# Fitting a nanobody to a Streptomyces secreted protein

The target is a secreted protein or lipoprotein from Streptomyces, possibly a single domain of it. Its binding site spans a helical face, neighboring strands and the loops between them.

Target sequence: MTRTPTKNRWRKLAFACAVSALAVGCTTNEPTSQKPPTTPPTSTPTTAPPKTEAPADPVETAKKEAIATYLSHWKEAEKRYADKAGKAGDLKKYAAAAALAQVETDSANLRKKNAVILGTVTVDNPAATSADINRKIPNVIILSCLDVSRWTVTDTDTQKPAALPKNRLLRYAIKATVEKWPEGWRVIRDEPQGKKC

The binder is a 122-residue nanobody, starting from: QVQLQESGGGLVQAGGSLRLSCAAAGRTSSIYGMGWFRQAPGKEREFVGTMILRSGNTYYADSVKGRFIISRDNAKNTVYLQMNSLKPEDTAVYYCAASKFHNLPDGLYDYWGQGTQVTVSS

Predicted complex (target, then binder):
């Protein structure tokens, strides 16, 4: 008779985090009166002080916001590519112009083939290689390594993966242009470079 | 609808060179990438190389890198595969293919040619 494994939620036997406790720790002195119940010693110092709430450098703020927009754009694109109806994902929140059209066109082509893409994209090492915030429409250029190796192209009728060519390029350089529009930052162009990274 | 036509296949001695052409006709404005595949008898079709048409950037399978060169004539909607230093293991039917996908330019292909035979004799 096979047993079901126990549920994970209860598995915190580990303890003990009554960490508030004290200092007893572990060291004892032998005679025992008391000792201080101490809070455990401060763990290794936290070396990450909180960031300032508002960065002083507007160029660095723009770079961070543009990169965050680009990451969010890919989260919405993943939703759209995984949706057989081609409706999921709030693409217009983070994309416009050529970048929006690119995702919408690829989604429409997937539907024509009765396919979806399942899995996640990893945007590795996004680097803002330029930022020009003194223009009427500020922009940031981001170079990233896009990893689509976890994507599976799936036939929606059979729910089986498509046979794809061996040795295809799954991890490649991509250059994005992000602009600050009145409603927020928008990826306006996203250009695969056709180069390994 | 896009039609692809390969040409330039034939028999060549090991160490020789051959240039394949792939002409695209029809509604070619929707094509984002064009590439080359090959299939030897009894084997699966394998990727050879691709070009993203807007940038001209190319990517090759490791087995042909440095020996094969993809180029394009934009005015003629034609992509070429220059094959140098040919080996007997390059013997295969070579196919041209075209993709409409921006982020899978060498993964999903919508249009295929009929193939052209390349035979490399020892």
């Amino acid at each position: 008779m096979t047993r079901t494994p126990t549920k994970n939620r209860w598995r915190k036997l580990a303890f003990a985090c009554a960490v508030s406790a004290l200092a007893v720790g572990c060291t004892t002195n032998e005679p025992t009166s008391q000792k201080p119940p101490t809070t455990p010693p401060t763990s290794t110092p936290t070396t990450a002080p909180p960031k300032t709430e508002a960065p002083a450098d507007p160029v660095e703020t723009a770079k961070k916001e543009a990169i965050a927009t680009y990451l969010s754009h890919w989260k919405e694109a993943e939703k759209r590519y995984a949706d057989k109806a081609g409706k999921a994902g709030d693409l217009k929140k983070y994309a416009a112009a050529a970048a929006l059209a690119q995702v919408e066109t690829d989604s429409a082509n997937l539907r024509k083939k009765n396919a979806v893409i399942l899995g996640t994209v990893t945007v590795d090492n996004p680097a803002a290689t330029s930022a020009d915030i003194n223009r009427k429409i500020p922009n940031v250029i981001i170079l990233s390594c896009l990893d689509v190796s976890r994507w599976t192209v799936t036939d929606t009728d059979t729910q089986k993966p498509a046979a794809l060519p061996k040795n295809r390029l799954l991890r490649y350089a991509i250059k994005a242009t992000v602009e600050k529009w009145p409603e927020g930052w928008r990826v306006i162009r996203d250009e695969p470079q056709g180069k390994k990274c | 609808q896009v039609q692809l036509q390969e040409s330039g296949g034939g028999l060549v001695q090991a160490g020789g060179s051959l240039r394949l052409s792939c002409a695209a006709a029809g509604r070619t404005s929707s094509i984002y990438g064009m590439g080359w595949f090959r299939q030897a008898p009894g084997k699966e079709r394998e990727f050879v190389g691709t070009m993203i048409l807007r940038s001209g950037n190319t990517y090759y399978a490791d087995s042909v890198k440095g020996r094969f060169i993809i180029s394009r004539d934009n005015a003629k909607n034609t992509v070429y595969l220059q094959m140098n230093s040919l080996k007997p293991e390059d013997t295969a039917v070579y196919y041209c293919a075209a993709s409409k996908f921006h982020n899978l330019p060498d993964g999903l292909y919508d249009y295929w040619g009929q193939g052209t035979q390349v035979t490399v004799s020892s």

Residues are numbered sequentially along each chain, not by an antibody scheme. Each design alters the best one so far, called the incumbent. All structures and binding effects here are model predictions, so experiments might disagree.

## CDR3 against the helix and strands

Predicted binding deteriorates sharply after F101R. In the starting design, F101 of the binder's CDR3 loop rests against the target's helical residues D106, N109, L110 and K113. With arginine, the nanobody cannot be placed reliably. A flexible, positive side chain is probably a poor replacement for a nonpolar ring beside a leucine and a lysine.

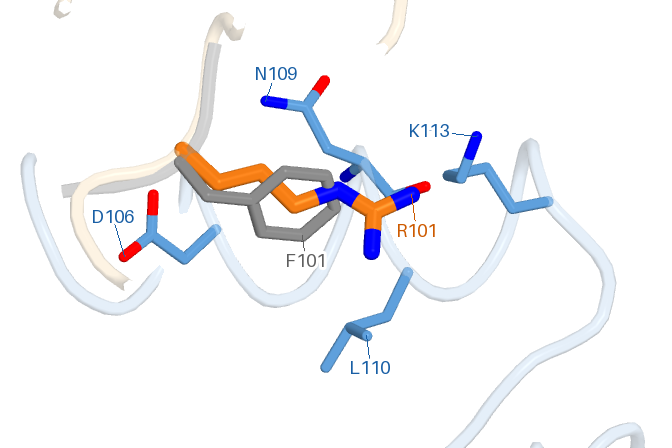
F101R laid onto the earlier pose, with the old side chain gray, the new one orange and target residues D106, N109, L110 and K113 blue. Only one of the repeated predictions is pictured each time, with dashes for its possible hydrogen bonds; the text goes by what most predictions agree on, which may be fewer bonds.

The L108F variant is predicted to be a weaker binder than the incumbent. This CDR3 leucine touches the target's V153 and L164, whereas phenylalanine keeps V153 and trades L164 for L110 and K113. The larger ring reaches the helix, but apparently fits less well.

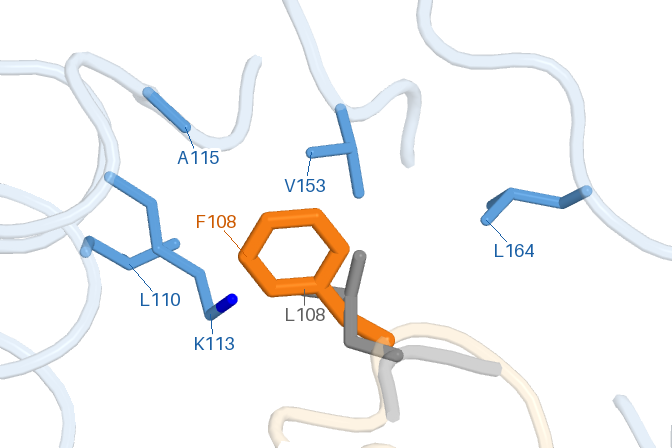
L108F with target residues L110, K113, V153 and L164.

L104A, placed in the incumbent, shifts modelled binding unfavorably. The CDR3 leucine lies against the target's W151, while alanine only grazes Y172, and the binder's N103 loses W151 too. New framework contacts with target residues K166 to R168 do not compensate, suggesting that covering the tryptophan matters.

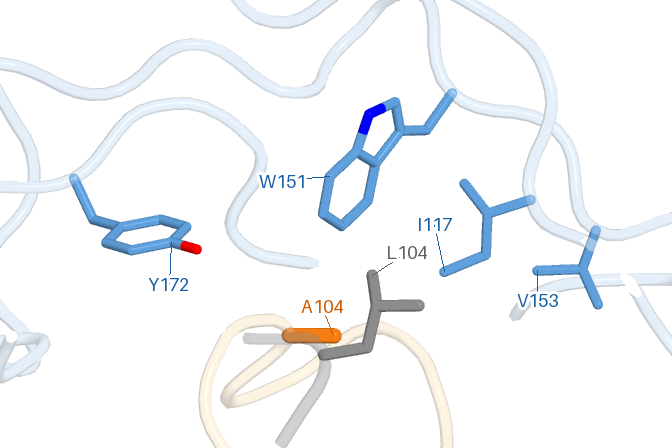
L104A with target residues I117, W151, V153 and Y172.

Computed binding falls steeply after F101W. Phenylalanine's seat on the target helix gives way to an uncertain binding geometry. Tryptophan is aromatic too, but its fused rings may be too bulky here.

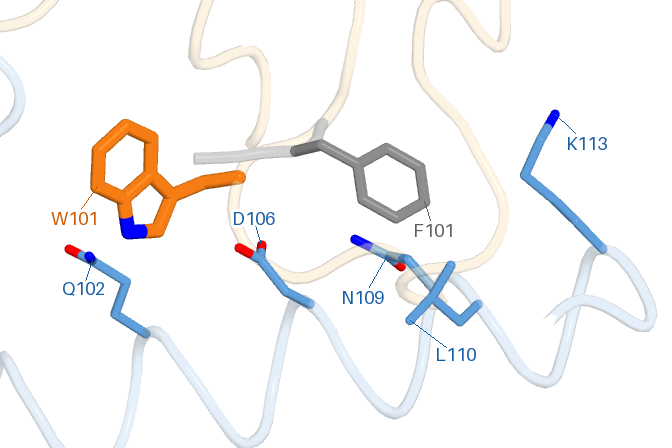
F101W overlaid on the earlier pose, beside target residues D106, N109, L110 and K113.

The H102I variant is expected to bind far more weakly than the incumbent. This CDR3 histidine sits against the target's Q102, T105 and D106, hydrogen bonding to that aspartate through both backbone and side chain. Isoleucine yields no dependable model of the complex, plausibly because its side chain cannot supply the hydrogen bond.

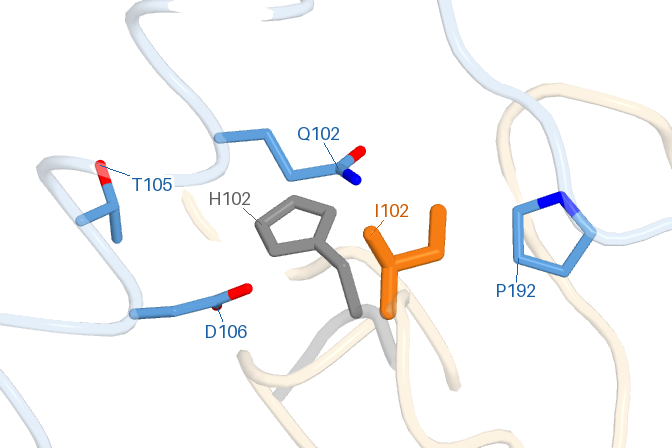
H102I with target residues Q102, T105 and D106.

Putting F101Y into the incumbent shifts predicted binding strongly for the worse. Tyrosine adds only a hydroxyl to the ring that lay along the target helix, yet the nanobody's placement becomes uncertain. There may be neither room nor a partner for a polar tip.

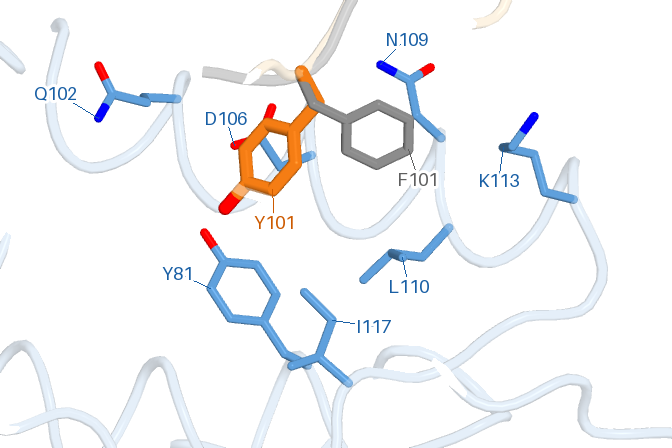
F101Y overlaid on the earlier pose, among target residues including Y81, D106, L110 and I117.

Modelled binding deteriorates greatly after F101H. Histidine keeps contact with the target's D106 and hydrogen bonds to N109, but gives up L110 and K113. The nanobody shifts, its R54 gaining a salt bridge to the target's E191 while its H102 leaves T105. New polar contacts seem a poor exchange for phenylalanine's nonpolar fit.

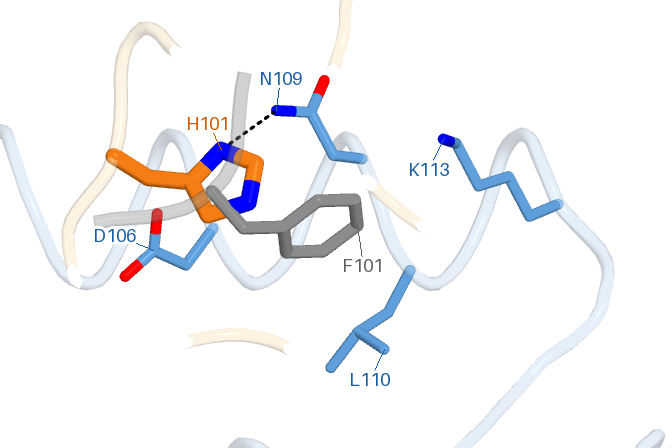
F101H with target residues D106, N109, L110 and K113.

The N103S variant is a much weaker binder in the prediction. The CDR3 asparagine nestles against the target's W74 and W151, with a backbone hydrogen bond to Y172. Serine gives no trustworthy arrangement, perhaps because it fills too little of this aromatic pocket.

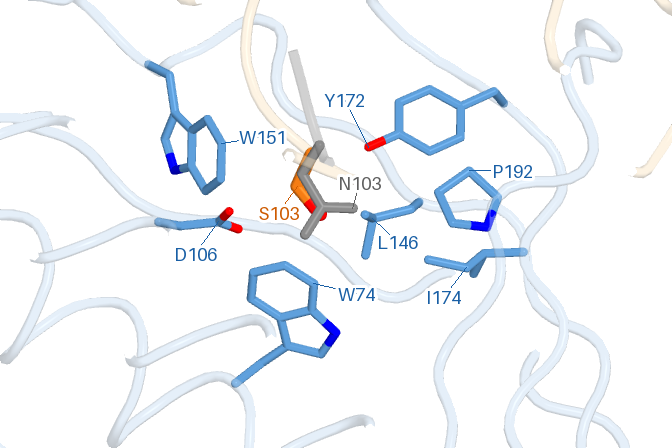
N103S with target residues W74, W151 and Y172.

## CDR2 at the target loops, CDR3 at the helix

Y59S/F101I/L108I moves predicted binding in an unfavorable direction. In CDR2, Y59 leans on the target's L169, whereas serine only brushes it and G194 to K196. In CDR3, I101 retains the target's D106 and N109 but loses L110 and K113, and I108 keeps V153 while swapping L164 for K113. The binder's Y32 gains contact with the target's P192, but the net loss cannot be assigned to any single substitution.

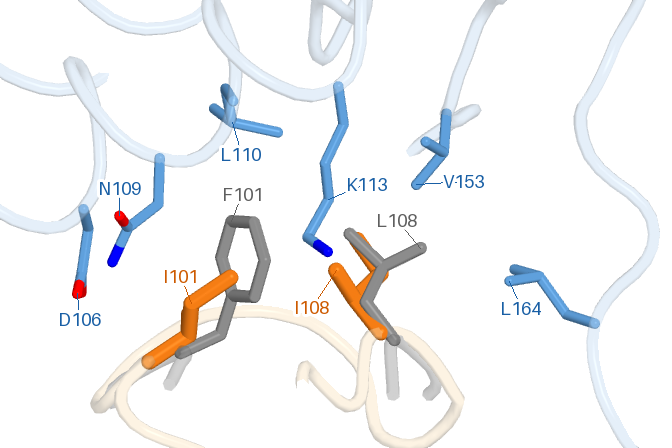
F101I and L108I with target residues D106, N109, L110, K113, V153 and L164.

Computed binding drops sharply after Y59E. The ring that met the target's L169 is gone, and no reliable complex emerges. A carboxylate is presumably a poor companion for that leucine, even with the target's K196 nearby.

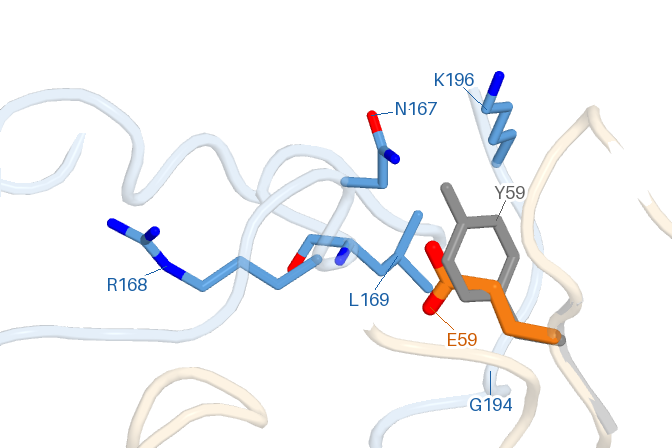
Y59E overlaid on the earlier pose, beside target residues R168, L169 and K196.

The F101T variant is predicted to bind more weakly than the incumbent. Threonine just skims the target's D106 and N109 and misses L110 and K113. In the shifted pose, the binder's H102 also sits less closely against the helix. Lost nonpolar surface is a likely cause, though the contacts do not explain why threonine costs less than histidine.

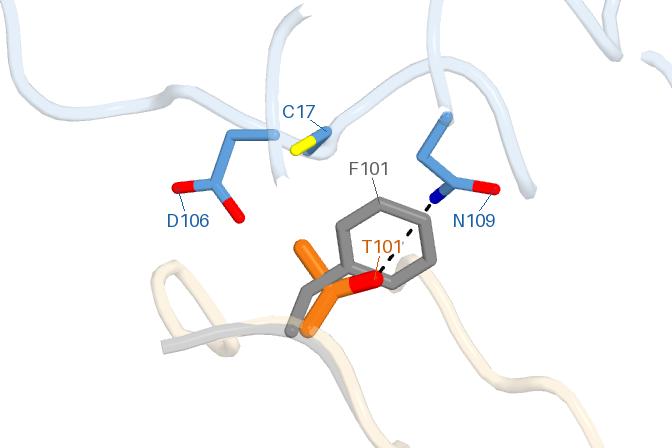
F101T with the old binder laid onto the new pose, near target residues D106 and N109.

Y59D, placed in the incumbent, shifts expected binding very unfavorably. As with glutamate, a negative charge replaces the ring against the target's L169, and the pose becomes uncertain. Losing that nonpolar contact may again be responsible. The starting design remains the incumbent.

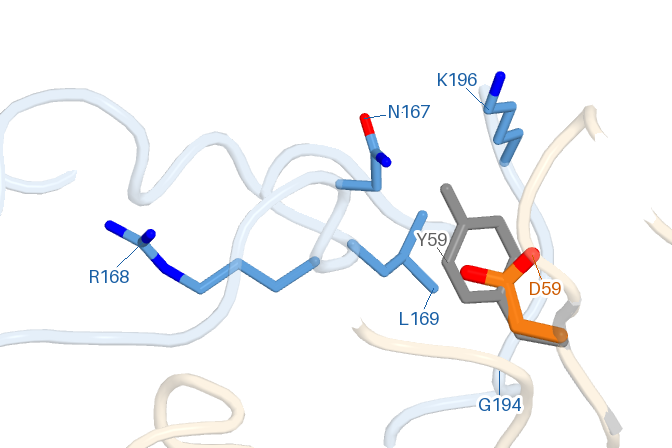
Y59D overlaid on the earlier pose, beside target residues R168, L169 and K196.

## CDR3 around the target's W151

Predicted binding improves after N103L. Leucine keeps asparagine's contacts with the target's W74, W151 and Y172, and also reaches Y81 and I117. As the pose shifts, its backbone gains a hydrogen bond to the target's D106, and that of framework residue F47 gains one to N167. Leucine is close to asparagine in size but nonpolar, which probably suits this pocket better. This design becomes the incumbent.

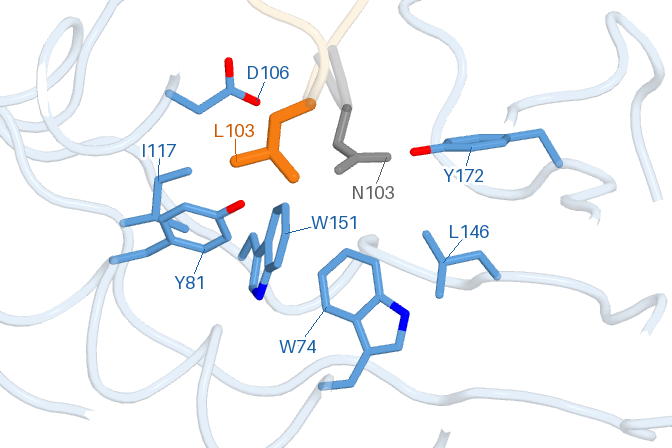
N103L with target residues W74, Y81, I117, W151 and Y172.

The variant adding D106Y in the binder's CDR3 is modelled as a stronger binder still. Aspartate lay against the target's R168 and L169, hydrogen bonding to the L169 backbone. Tyrosine instead meets V148, W151, V153 and L164, and bonds to the W151 backbone.

The nanobody moves too: its P105 takes over contact with the target's L169, while L103 loses its bond to the target's Y172 and L104 leaves W151. Covering more hydrophobic surface may outweigh those losses. The incumbent now carries N103L/D106Y.

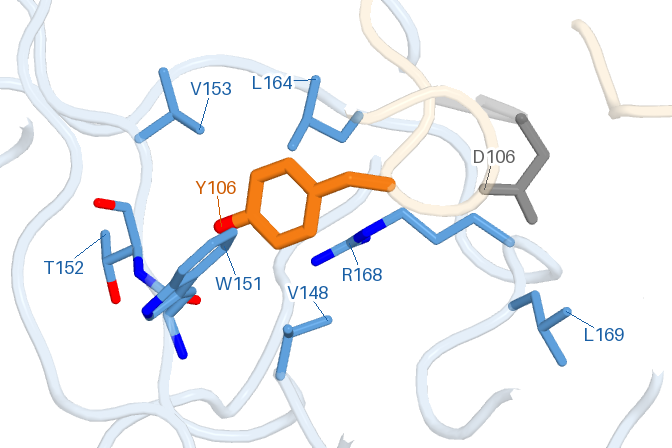
D106Y with the old binder laid onto the new pose, among target residues V148, W151, V153, L164, R168 and L169.

## CDR2 and CDR3 around the target's P192

S55G/N57I/G107A, added to the incumbent, shifts predicted binding favorably. In CDR2, position 55 makes no lasting target contact before or after. I57 stays against the target's Q193 but lacks the hydrogen bond that the incumbent's N57 makes to the P192 backbone. In CDR3, G107 hardly reached the target's L164, whereas alanine rests on R168.

The pose changes again, bringing the binder's L104 onto the target's V148 and W151, while L103 leaves that tryptophan and P105 loses its backbone bond to L169. No substitution can be credited alone, and all three are carried forward.

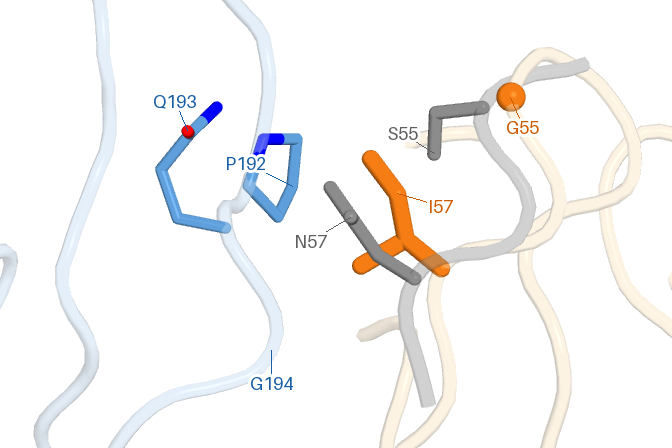
N57I and S55G with target residues P192, Q193 and G194.

Computed binding deteriorates after P105S. In the incumbent, this CDR3 proline lies against the target's Y172 and P192. Serine keeps Y172 but trades P192 for L169, and the shifted pose loses a salt bridge between framework E44 and the target's K166. Proline's rigid ring may help hold the loop in shape, and it stays.

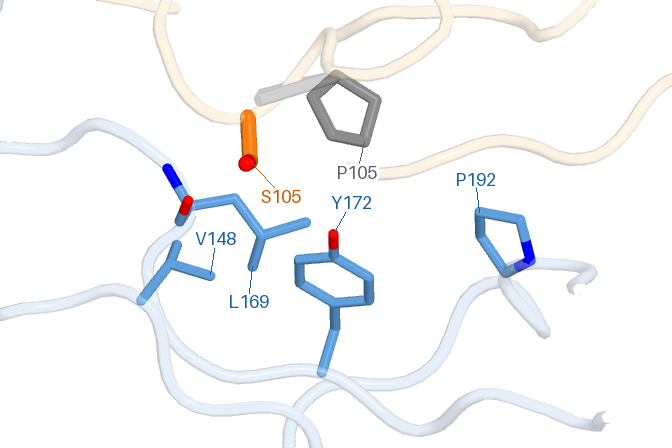
P105S with target residues V148, L169, Y172 and P192.

## The whole interface

The best design carries S55G/N57I/N103L/D106Y/G107A. It is predicted to bind far better than the start, with a confidently modelled interface.

Final sequence: QVQLQESGGGLVQAGGSLRLSCAAAGRTSSIYGMGWFRQAPGKEREFVGTMILRGGITYYADSVKGRFIISRDNAKNTVYLQMNSLKPEDTAVYYCAASKFHLLPYALYDYWGQGTQVTVSS

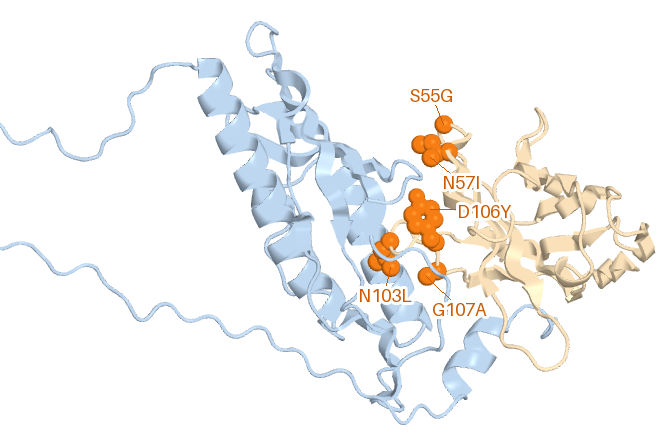
The final complex, with the target pale blue, the binder pale orange and side chains that differ from the start as orange spheres.

The predictions favor a binder that leads with CDR3. Against the target helix, they favor phenylalanine at 101 over every replacement tried, and a hydrogen-bonding histidine at 102. Beside these, they favor leucine at 103 against the target's Y81 and I117, leucine at 104 against V148 and W151, and proline at 105.

Tyrosine is preferred to aspartate at binder position 106, although its partners depend on the pose: in the final complex it meets the target's L169 and Y172 and hydrogen bonds to the G194 backbone. Around this core, the binder's Y59 covers the target's L169, and framework residues E44 and D62 form salt bridges with K166 and K196. The binder's G55, I57 and A107 are supported only as a group.

The predictions argue against acidic residues at binder position 59, small side chains at 103 or 104, and phenylalanine at 108. They also warn against adding hydrophobicity indiscriminately: they favor well-fitted nonpolar side chains over the target's hydrophobic patches, with a polar partner kept for its D106.